# Redesigning an antibody Fv against a CopG-family protein

The target was a ribbon-helix-helix protein of the CopG family from Desulfolutivibrio, possibly a single domain of it. The modelled site lay near its C-terminus, on helices and adjoining loops. Nothing was measured in a lab, and every structure and effect described here came from computational prediction.

Target sequence: MNAYPALFERNEKGGFVVSFPDLPGCFTEGDTEVEAMTMAVDAMDGYLGLLRSNGEDVPVPSPLSGVAVPPGGFLALVPVPGNDPEPIPVRISVSINQKLLTDIDRRAKREGMTRSGFLAAGARQLLRQLQE

Starting Fv: VH: EVQLQESGPSLVKPSQTLSLTCSVTGDLIRYWIWSWIRKFPGNKLEYMGYIEDDDDTDYHPSLKSRISITRDTSKNQYYLQLNSVTTEDTATYYCARLNMHYWGQGTSVTVSS VL: DIVLTQSPATLSVTPGDSVSLSCRASQSVEDDLHWYQQKSHESPRLLIKYASELVSGIPSRFSGSGSGTDFTLSINSVETEDFGMYFCQQFESDPYTFGGGTKLEIK

Predicted structure:
């Protein structure tokens, strides 16, 4: 499972503000540690999806040891939801119109992507759009 | 922020196997097609081959009998093996994402006794 | 294999000159052609993709034109930082191939 380090800092009300050293502009907050983690997962997932839908590269997670922690804060790894960071892909069988598949493969290769990469990127983009 | 880094020996004896590793940071290798290119003395570039989904490969016909490109998605790395090298395989070897937008810095390999 | 023939092999210019580098393909590659710059001891740098599309961050003095078999890289008002090797590369047909290169040197 892929995960990004996140900095959890207490706010004035005893809750938490969460920021991501590797994901500039990705932050959220929560009233409890559990809520803050939940909100962090959602915020990070949305941020990564936006990068992918714009064709931007996704940053590589920094190791926890490389991130400074201010007093009263802590680091935690925030897992990428619905993404299996383990290298074992699930094989599936699908039926796709032959012309569409040809167009997919041609465009994917032109962009340097695998068929799997193209389909996964497209699916992630559509899933994000439907959540809006 | 995609970065590629070649590693491996700088000197290989004739008839041995050249083995190189490309380590990729900034994205997962499973989503992209990855290639090996080499530059000979005299500034000639040769596209050696690439690896894509399901470990499918495509190799330059002149290398097909002695080249192998493989990957390990759990390590986010892919590899070159070139068997039975000769002095004519002396070159700088590059890893690159297909469509060649991102390149490694290159690694110089000399084949010499 | 598709052979890409680049000419001239060497081009000596004074900074401020405008130049054109030729790449000719042995058969049509449509617009599936990239141009690269490679300076000494550096990796190739993509300048122009798809024959004519300037890569983000590349100075606007670079431009590409052509399709099919005849391609041109143009540099308007060469600067001292532009010297080095220039390669074209086709990705229309496997195996992908490179041109022999043009050396741009400062006179």
């Amino acid at each position: 499972m892929n995960a990004y380090p996140a900095l959890f800092e207490r706010n004035e009300k005893g809750g938490f503000v969460v920021s991501f050293p590797d994901l500039p502009g990705c932050f959220t907050e929560g009233d409890t540690e559990v809520e803050a983690m939940t909100m962090a997962v959602d915020a990070m997932d949305g941020y990564l999806g936006l990068l992918r839908s714009n064709g931007e590269d996704v940053p590589v997670p920094s190791p926890l040891s490389g991130v400074a922690v201010p007093p009263g804060g802590f680091l935690a790894l925030v897992p990428v939801p619905g993404n299996d960071p383990e290298p074992i892909p699930v094989r599936i069988s699908v039926s796709i119109n032959q012309k569409l598949l040809t167009d997919i493969d041609r465009r994917a290769k032109r962009e340097g992507m695998t068929r799997s990469g193209f389909l996964a990127a497209g699916a992630r983009q559509l899933l994000r759009q439907l959540q809006e | 922020e995609v970065q590629l880094q070649e590693s491996g020996p700088s000197l290989v004896k004739p008839s041995q196997t050249l083995s190189l590793t490309c380590s990729v940071t900034g994205d997962l290798i499973r989503y992209w097609i990855w290639s090996w290119i080499r530059k000979f003395p005299g500034n000639k570039l040769e596209y050696m081959g690439y690896i894509e989904d399901d470990d499918d490969t495509d190799y330059h016909p002149s290398l097909k009998s002695r080249i192998s490109i493989t990957r390990d998605t759990s390590k986010n790395q892919y590899y070159l093996q070139l068997n039975s090298v000769t002095t004519e395989d002396t070159a700088t070897y590059y890893c690159a994402r297909l469509n060649m937008h991102y390149w490694g810095q290159g690694t110089s390999v000399t084949v010499s006794s | 294999d598709i052979v890409l023939t680049q000419s001239p092999a060497t081009l000596s210019v004074t900074p401020g000159d405008s130049v054109s580098l030729s790449c000719r393909a042995s058969q049509s590659v449509e617009d599936d052609l990239h141009w690269y710059q490679q300076k000494s001891h550096e990796s190739p740098r993509l300048l122009i993709k798809y024959a004519s599309e300037l890569v983000s961050g590349i100075p606007s003095r670079f431009s590409g034109s052509g399709s099919g078999t005849d391609f041109t890289l143009s540099i308007n008002s060469v600067e001292t930082e532009d010297f080095g090797m220039y390669f074209c590369q086709q990705f229309e047909s496997d195996p992908y191939t490179f041109g022999g290169g043009t050396k741009l040197e400062i006179k």

Residues were numbered sequentially along each chain, not by an antibody convention. In the starting model, heavy CDR-H1 lay along target Gly112 to Thr114, heavy Tyr50 met target Lys109, and light Asp31 and Asp32 paired with target Arg110. Each candidate was built on the best design so far, called the template, and compared with it.

## Heavy Leu28 to Glu, heavy Tyr31 to Gly, light Phe91 to Glu

Heavy Leu28 had no steady contact, and light Phe91 grazed target Arg110. Heavy Tyr31 bonded backbone to backbone with target Thr114 and rested on target Gly117. Once these changes were in the sequence, predicted affinity was about the same, so the template stayed.

Heavy Gly31 kept the backbone bond, which needs no side chain. Heavy Glu28 brushed target Pro87, and light Glu91 had no partner. Elsewhere, light Tyr96 gained a hydrogen bond to target Lys109 while heavy Ile33 and Asp53 lost some contacts, so gains and losses may have cancelled.

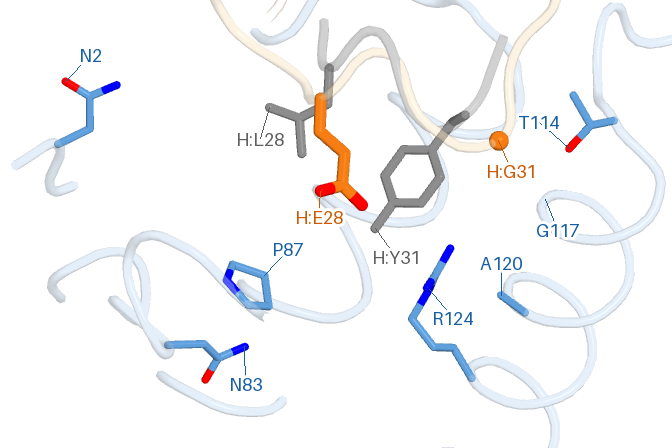
Heavy Tyr31 to Gly and Leu28 to Glu near target Thr114, Gly117 and Pro87, with old side chains gray, new ones orange and target residues blue. Here and below, any dashes link polar atoms that lie close in one sampled model; the discussion ignores those that don't recur across predictions.

## Heavy Trp32 to Ile, heavy Ile33 to Tyr

Both original residues packed against target Gly112 and Met113. Heavy Ile33 also touched target Lys109 and Thr114 and formed a backbone hydrogen bond with target Gly112. In silico, this candidate's affinity declined relative to the template, and it was dropped.

No reliable pose emerged. Shrinking one side chain while enlarging its neighbour plausibly spoiled a close fit, though neither change was tried alone.

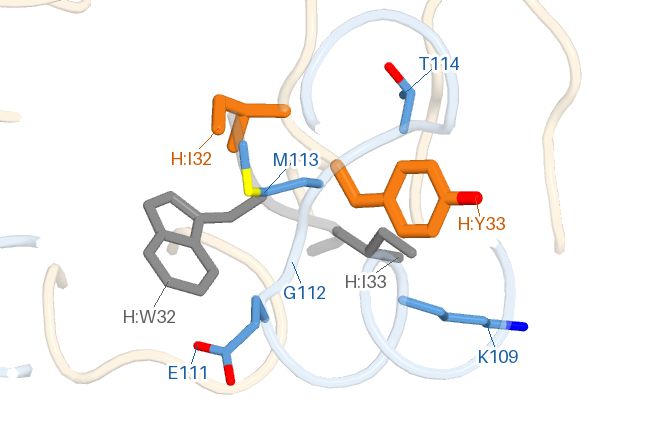
Heavy Trp32 to Ile and Ile33 to Tyr beside target Lys109, Gly112, Met113 and Thr114.

## Heavy Arg30 to Lys, heavy Asp53 to Glu

Heavy Arg30 bonded to target Thr114 through its backbone. Heavy Asp53 hydrogen-bonded to target Thr114 and Ser116 and to the backbone of target Arg115 and Ser116. Under these changes, predicted affinity held steady, and the template was kept.

The pose was too uncertain to read. Both changes preserved charge, which may explain why they were tolerated.

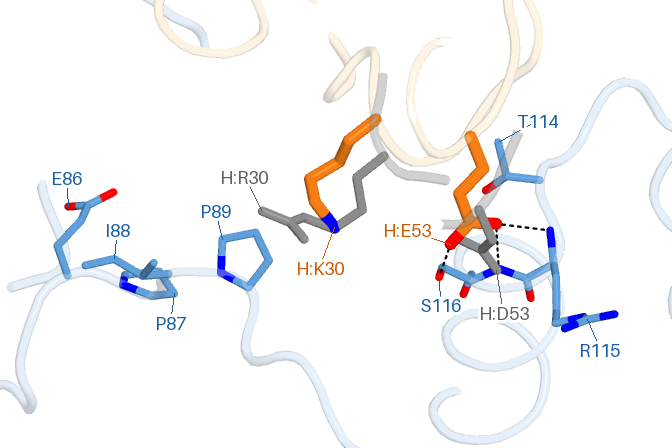
Heavy Asp53 to Glu and Arg30 to Lys near target Pro89, Thr114, Arg115 and Ser116.

## Heavy Gly26 to Phe, Tyr50 to Phe, Asp53 to Leu

Heavy Gly26 had no lasting contact, heavy Tyr50 packed against and hydrogen-bonded to target Lys109, and heavy Asp53 held target Thr114 to Ser116. The computed outcome was a less stable complex, and the candidate was set aside.

The model could not place it reliably. Phe lacks the tyrosine hydroxyl and Leu lacks the carboxylate, so lost hydrogen bonding was a likely cause, although replacing the flexible glycine could also have mattered.

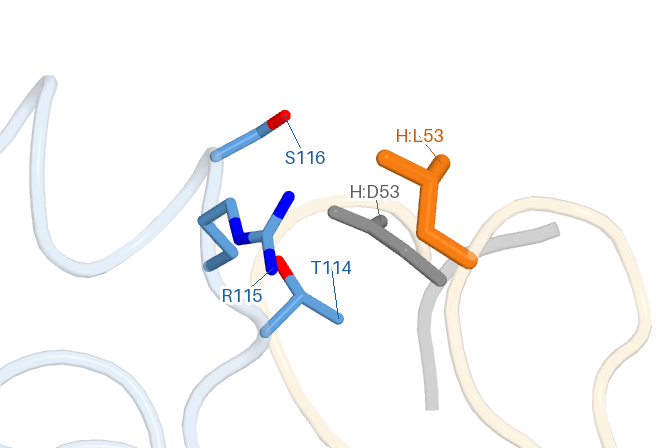
Heavy Asp53 to Leu beside target Thr114, Arg115 and Ser116.

## Heavy Gly26 to Ile, Asp53 to Met, Leu98 to Gln

Heavy Leu98 packed against target Lys109, while heavy Gly26 and Asp53 sat as before. With these changes in the sequence, predicted affinity was lower, and the template stayed.

Again no dependable pose emerged. At heavy 53, Glu had been tolerated while Leu and Met both appeared in poorer candidates, suggesting a need for a hydrogen-bond acceptor. Both poorer candidates also replaced heavy Gly26, however, so the cause remained open.

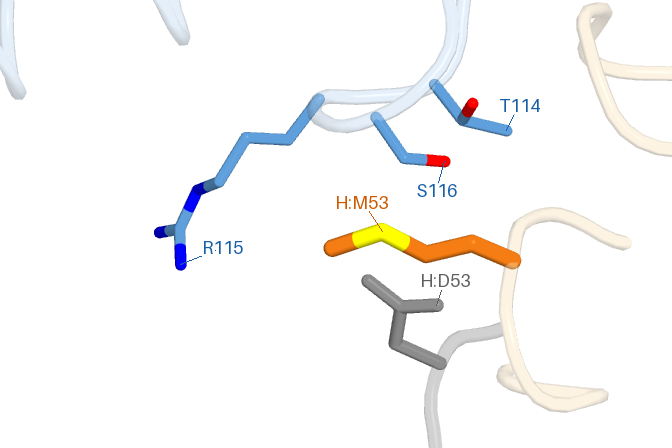
Heavy Asp53 to Met beside target Thr114, Arg115 and Ser116.

## Heavy Met100 to Gln

Heavy Met100, in CDR-H3, had no steady contact with the target. In silico, the Gln variant's affinity improved over the template, and it became the new template.

Heavy Gln100 hydrogen-bonded to the backbone of target Glu111. The pose shifted, and heavy Leu98 moved its packing from target Lys109 to Gly112. An amide can donate a hydrogen bond where methionine cannot, which probably helped, though the shift may have contributed too.

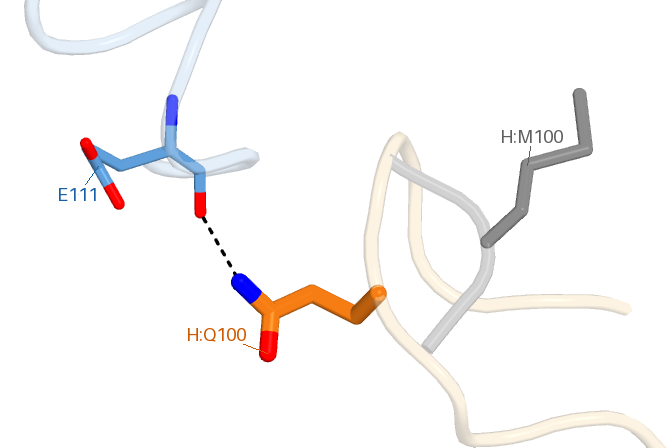
Heavy Met100 to Gln near target Glu111, with the old binder laid onto the new pose.

## Heavy Arg30 to Ile, heavy Asp58 to Thr

Heavy Arg30 contributed only its backbone bond to target Thr114, and heavy Asp58 had no steady partner. Under these changes, predicted affinity went up, and both were carried forward.

Heavy Ile30 kept the bond and packed against target Pro89, while heavy Thr58 made no contact. Heavy Glu52 gained a salt bridge to target Lys109, whereas light Asp94 lost its bridge to that lysine and light Glu30 lost its bridge to target Arg106. A nonpolar side chain may have suited the proline ring, but neither change was isolated.

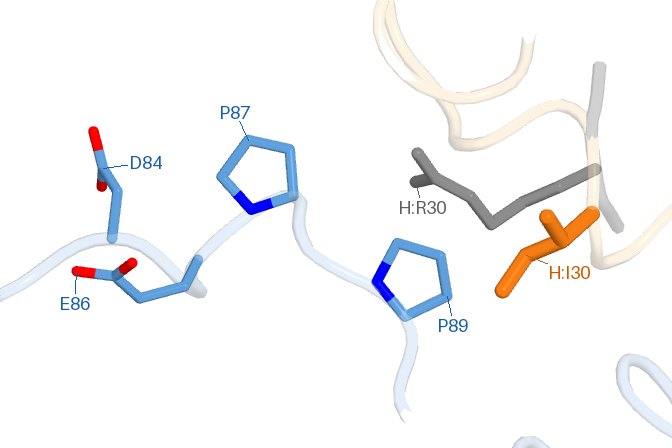
Heavy Arg30 to Ile near target Pro87 and Pro89.

## Heavy Tyr31 to Glu, heavy Asn99 to Ser, light Phe91 to Tyr

Heavy Tyr31 bonded to target Thr114 and now covered target Gly117 and Ala120. Heavy Asn99 bonded to the backbone of target Lys109 and Arg110, and light Phe91 grazed that arginine. The computed outcome left the complex about as stable, and the changes were not kept.

Heavy Glu31 left target Ala120 but gained a salt bridge to target Arg124, and light Tyr91 still only brushed target Arg110. The shorter heavy Ser99 lost the asparagine's bonds, and heavy Gln100 and light Tyr50 lost theirs to target Glu111. The new bridge may have offset these losses.

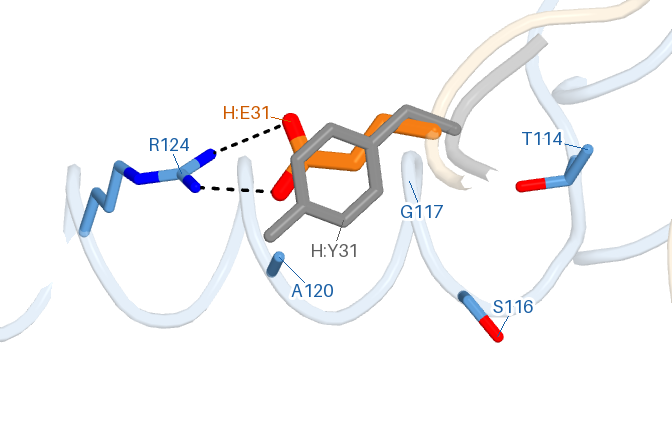
Heavy Tyr31 to Glu near target Thr114, Gly117, Ala120 and Arg124.

## Light Asp32 to Glu, Ser52 to Thr, Phe91 to Val

Light Asp32 formed a salt bridge with target Arg110, light Phe91 skimmed the same residue, and light Ser52 had no steady contact. Once these changes were in place, predicted affinity was higher, and this candidate became the template.

Light Glu32 made only marginal contact with target Arg110, light Thr52 and Val91 made none, and light Tyr50 lost its hydrogen bond to target Glu111. The contacts did not explain the gain.

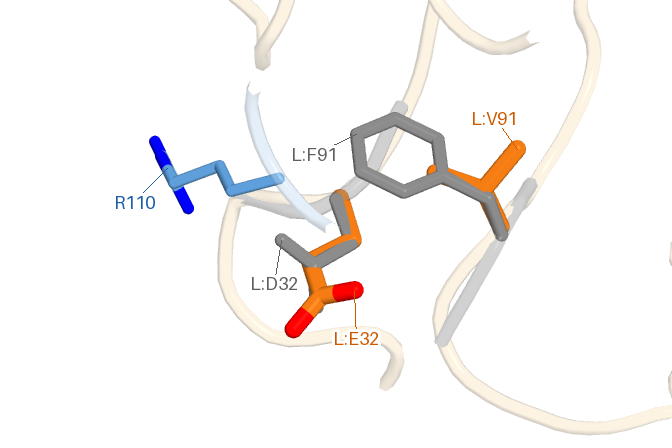
Light Asp32 to Glu and Phe91 to Val near target Arg110, with the old binder laid onto the new pose.

## Light Leu54 to Ser, light Glu92 to Lys

Neither original residue, in CDR-L2 and CDR-L3 respectively, held a contact with the target. In silico, affinity was on par with the template, which stayed.

The replacements made no contacts either, which probably explained why even a charge reversal passed unnoticed.

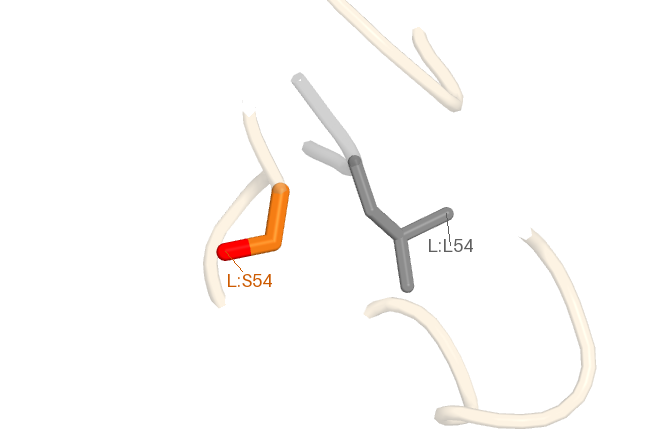
Light Leu54 to Ser, with no target residue close enough to draw.

## Heavy Thr57 to Ala, light Val55 to Ile, light Glu92 to Lys

None of the original residues touched the target steadily. Under these changes, predicted affinity held steady, and none was kept.

The new side chains also stayed clear of the target, so they presumably had little to affect.

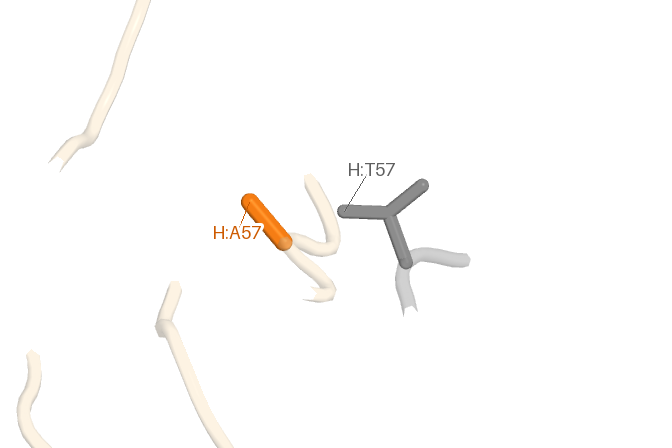
Heavy Thr57 to Ala, with no target residue close enough to draw.

## Heavy Tyr31 to His

Heavy Tyr31 bonded to target Thr114 through its backbone and lay over target Gly117 and Ala120. The change was predicted to destabilize the complex, and Tyr was retained.

Heavy His31 kept the backbone bonds and the contact with target Gly117 but no longer reached target Ala120. That loss may have mattered, yet Gly and Glu had also lacked this contact without an overall penalty. Their accompanying changes or new contacts may have compensated, so the explanation stayed tentative.

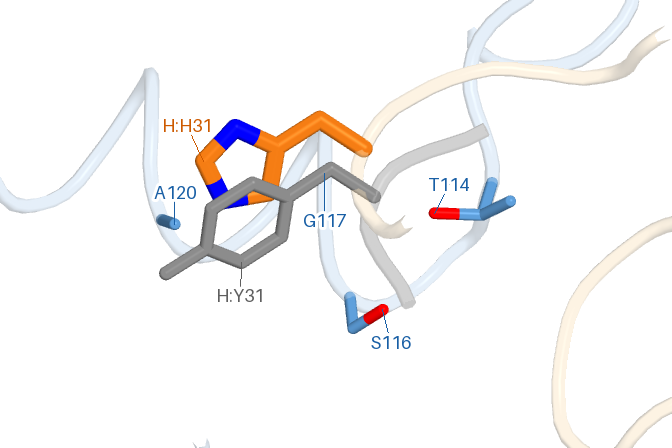
Heavy Tyr31 to His near target Thr114, Gly117 and Ala120.

## Heavy Leu28 to Ile, heavy Leu98 to Pro

Heavy Leu28 had no steady contact, while heavy Leu98 packed against target Lys109 and Gly112. With these changes in the sequence, predicted affinity was far lower, and the candidate was dropped.

Heavy Pro98 lost contact with the target, and heavy Ile33 came off target Thr114. New packing by heavy Ile28 on target Pro87, heavy Tyr31 on target Ser116 and heavy Asn99 on target Gly112 did not make up the difference. Proline restricts the backbone and may have distorted CDR-H3, making it the likelier cause, though it was not tried alone.

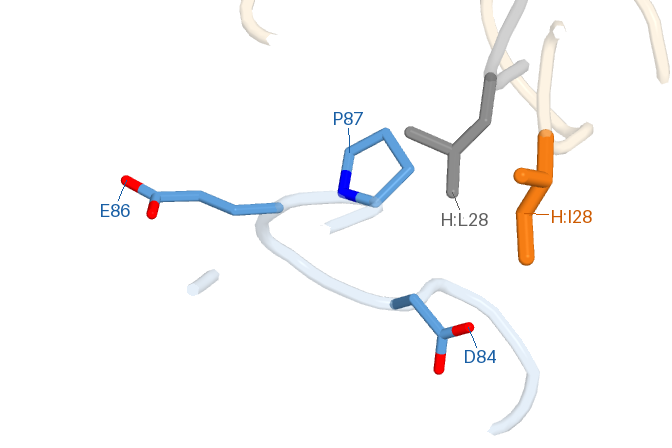
Heavy Leu28 to Ile near target Asp84, Glu86 and Pro87.

## Light Leu54 to Ser

Light Leu54, which had no steady contact, was this time changed alone. In silico, affinity was on par with the template, and Leu stayed.

Light Ser54 did not reach the target either, consistent with a position outside the interface.

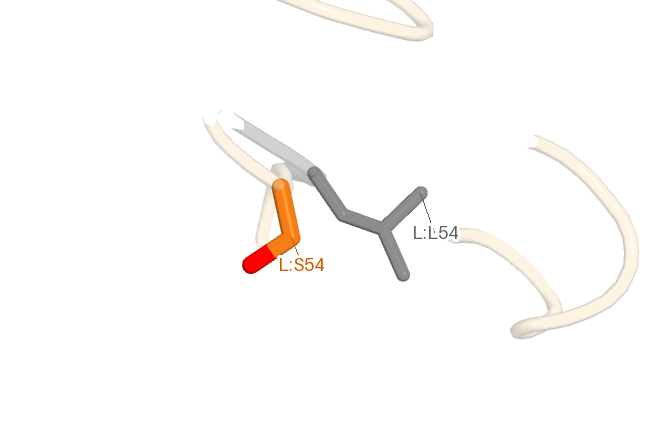
Light Leu54 to Ser, with the old binder laid onto the new pose and no target residue close enough to draw.

## The best design

The best design carried heavy Arg30 to Ile, Asp58 to Thr and Met100 to Gln, with light Asp32 to Glu, Ser52 to Thr and Phe91 to Val. It was predicted to bind far better than the start, with moderate confidence in the modelled interface.

Final Fv: VH: EVQLQESGPSLVKPSQTLSLTCSVTGDLIIYWIWSWIRKFPGNKLEYMGYIEDDDDTTYHPSLKSRISITRDTSKNQYYLQLNSVTTEDTATYYCARLNQHYWGQGTSVTVSS VL: DIVLTQSPATLSVTPGDSVSLSCRASQSVEDELHWYQQKSHESPRLLIKYATELVSGIPSRFSGSGSGTDFTLSINSVETEDFGMYFCQQVESDPYTFGGGTKLEIK

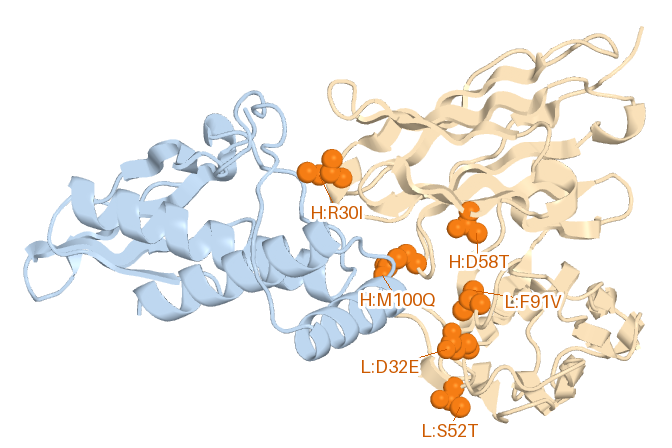
The whole final complex, with the target pale blue, the binder pale orange and side chains that differ from the start as orange spheres.

## What the predictions favored

The predictions favored a binder that gripped target Lys109 to Ser116, often by its backbone. Heavy 30, 31 and 33 supplied main-chain hydrogen bonds, with bulky Trp32 and branched Ile33 packing closely around target Gly112 and Met113. Heavy 31 did better with Tyr than His. Ile at heavy 30 accompanied a gain, although its packing on target Pro89 was absent from the final model.

In heavy CDR-H3, the favored pattern was nonpolar Leu98 followed by the amides Asn99 and Gln100, which bonded to target backbone. Gln100 was the only gain traced to a single change. Heavy 53 appeared to want a carboxylate. Acidic heavy Glu52, heavy Asp54 and light Asp31 met target Lys109, Arg91 and Arg110 respectively, while heavy Tyr50 and light Tyr50 added packing and hydrogen bonds at target Lys109 and Arg110.

The predictions argued against His at heavy 31 and, less directly, against Pro at heavy 98, nonpolar residues at heavy 53, bulky replacements for heavy Gly26 and reshaping heavy 32 and 33 together. The changes tried at heavy 57 and light 54, 55 and 92 offered little either way.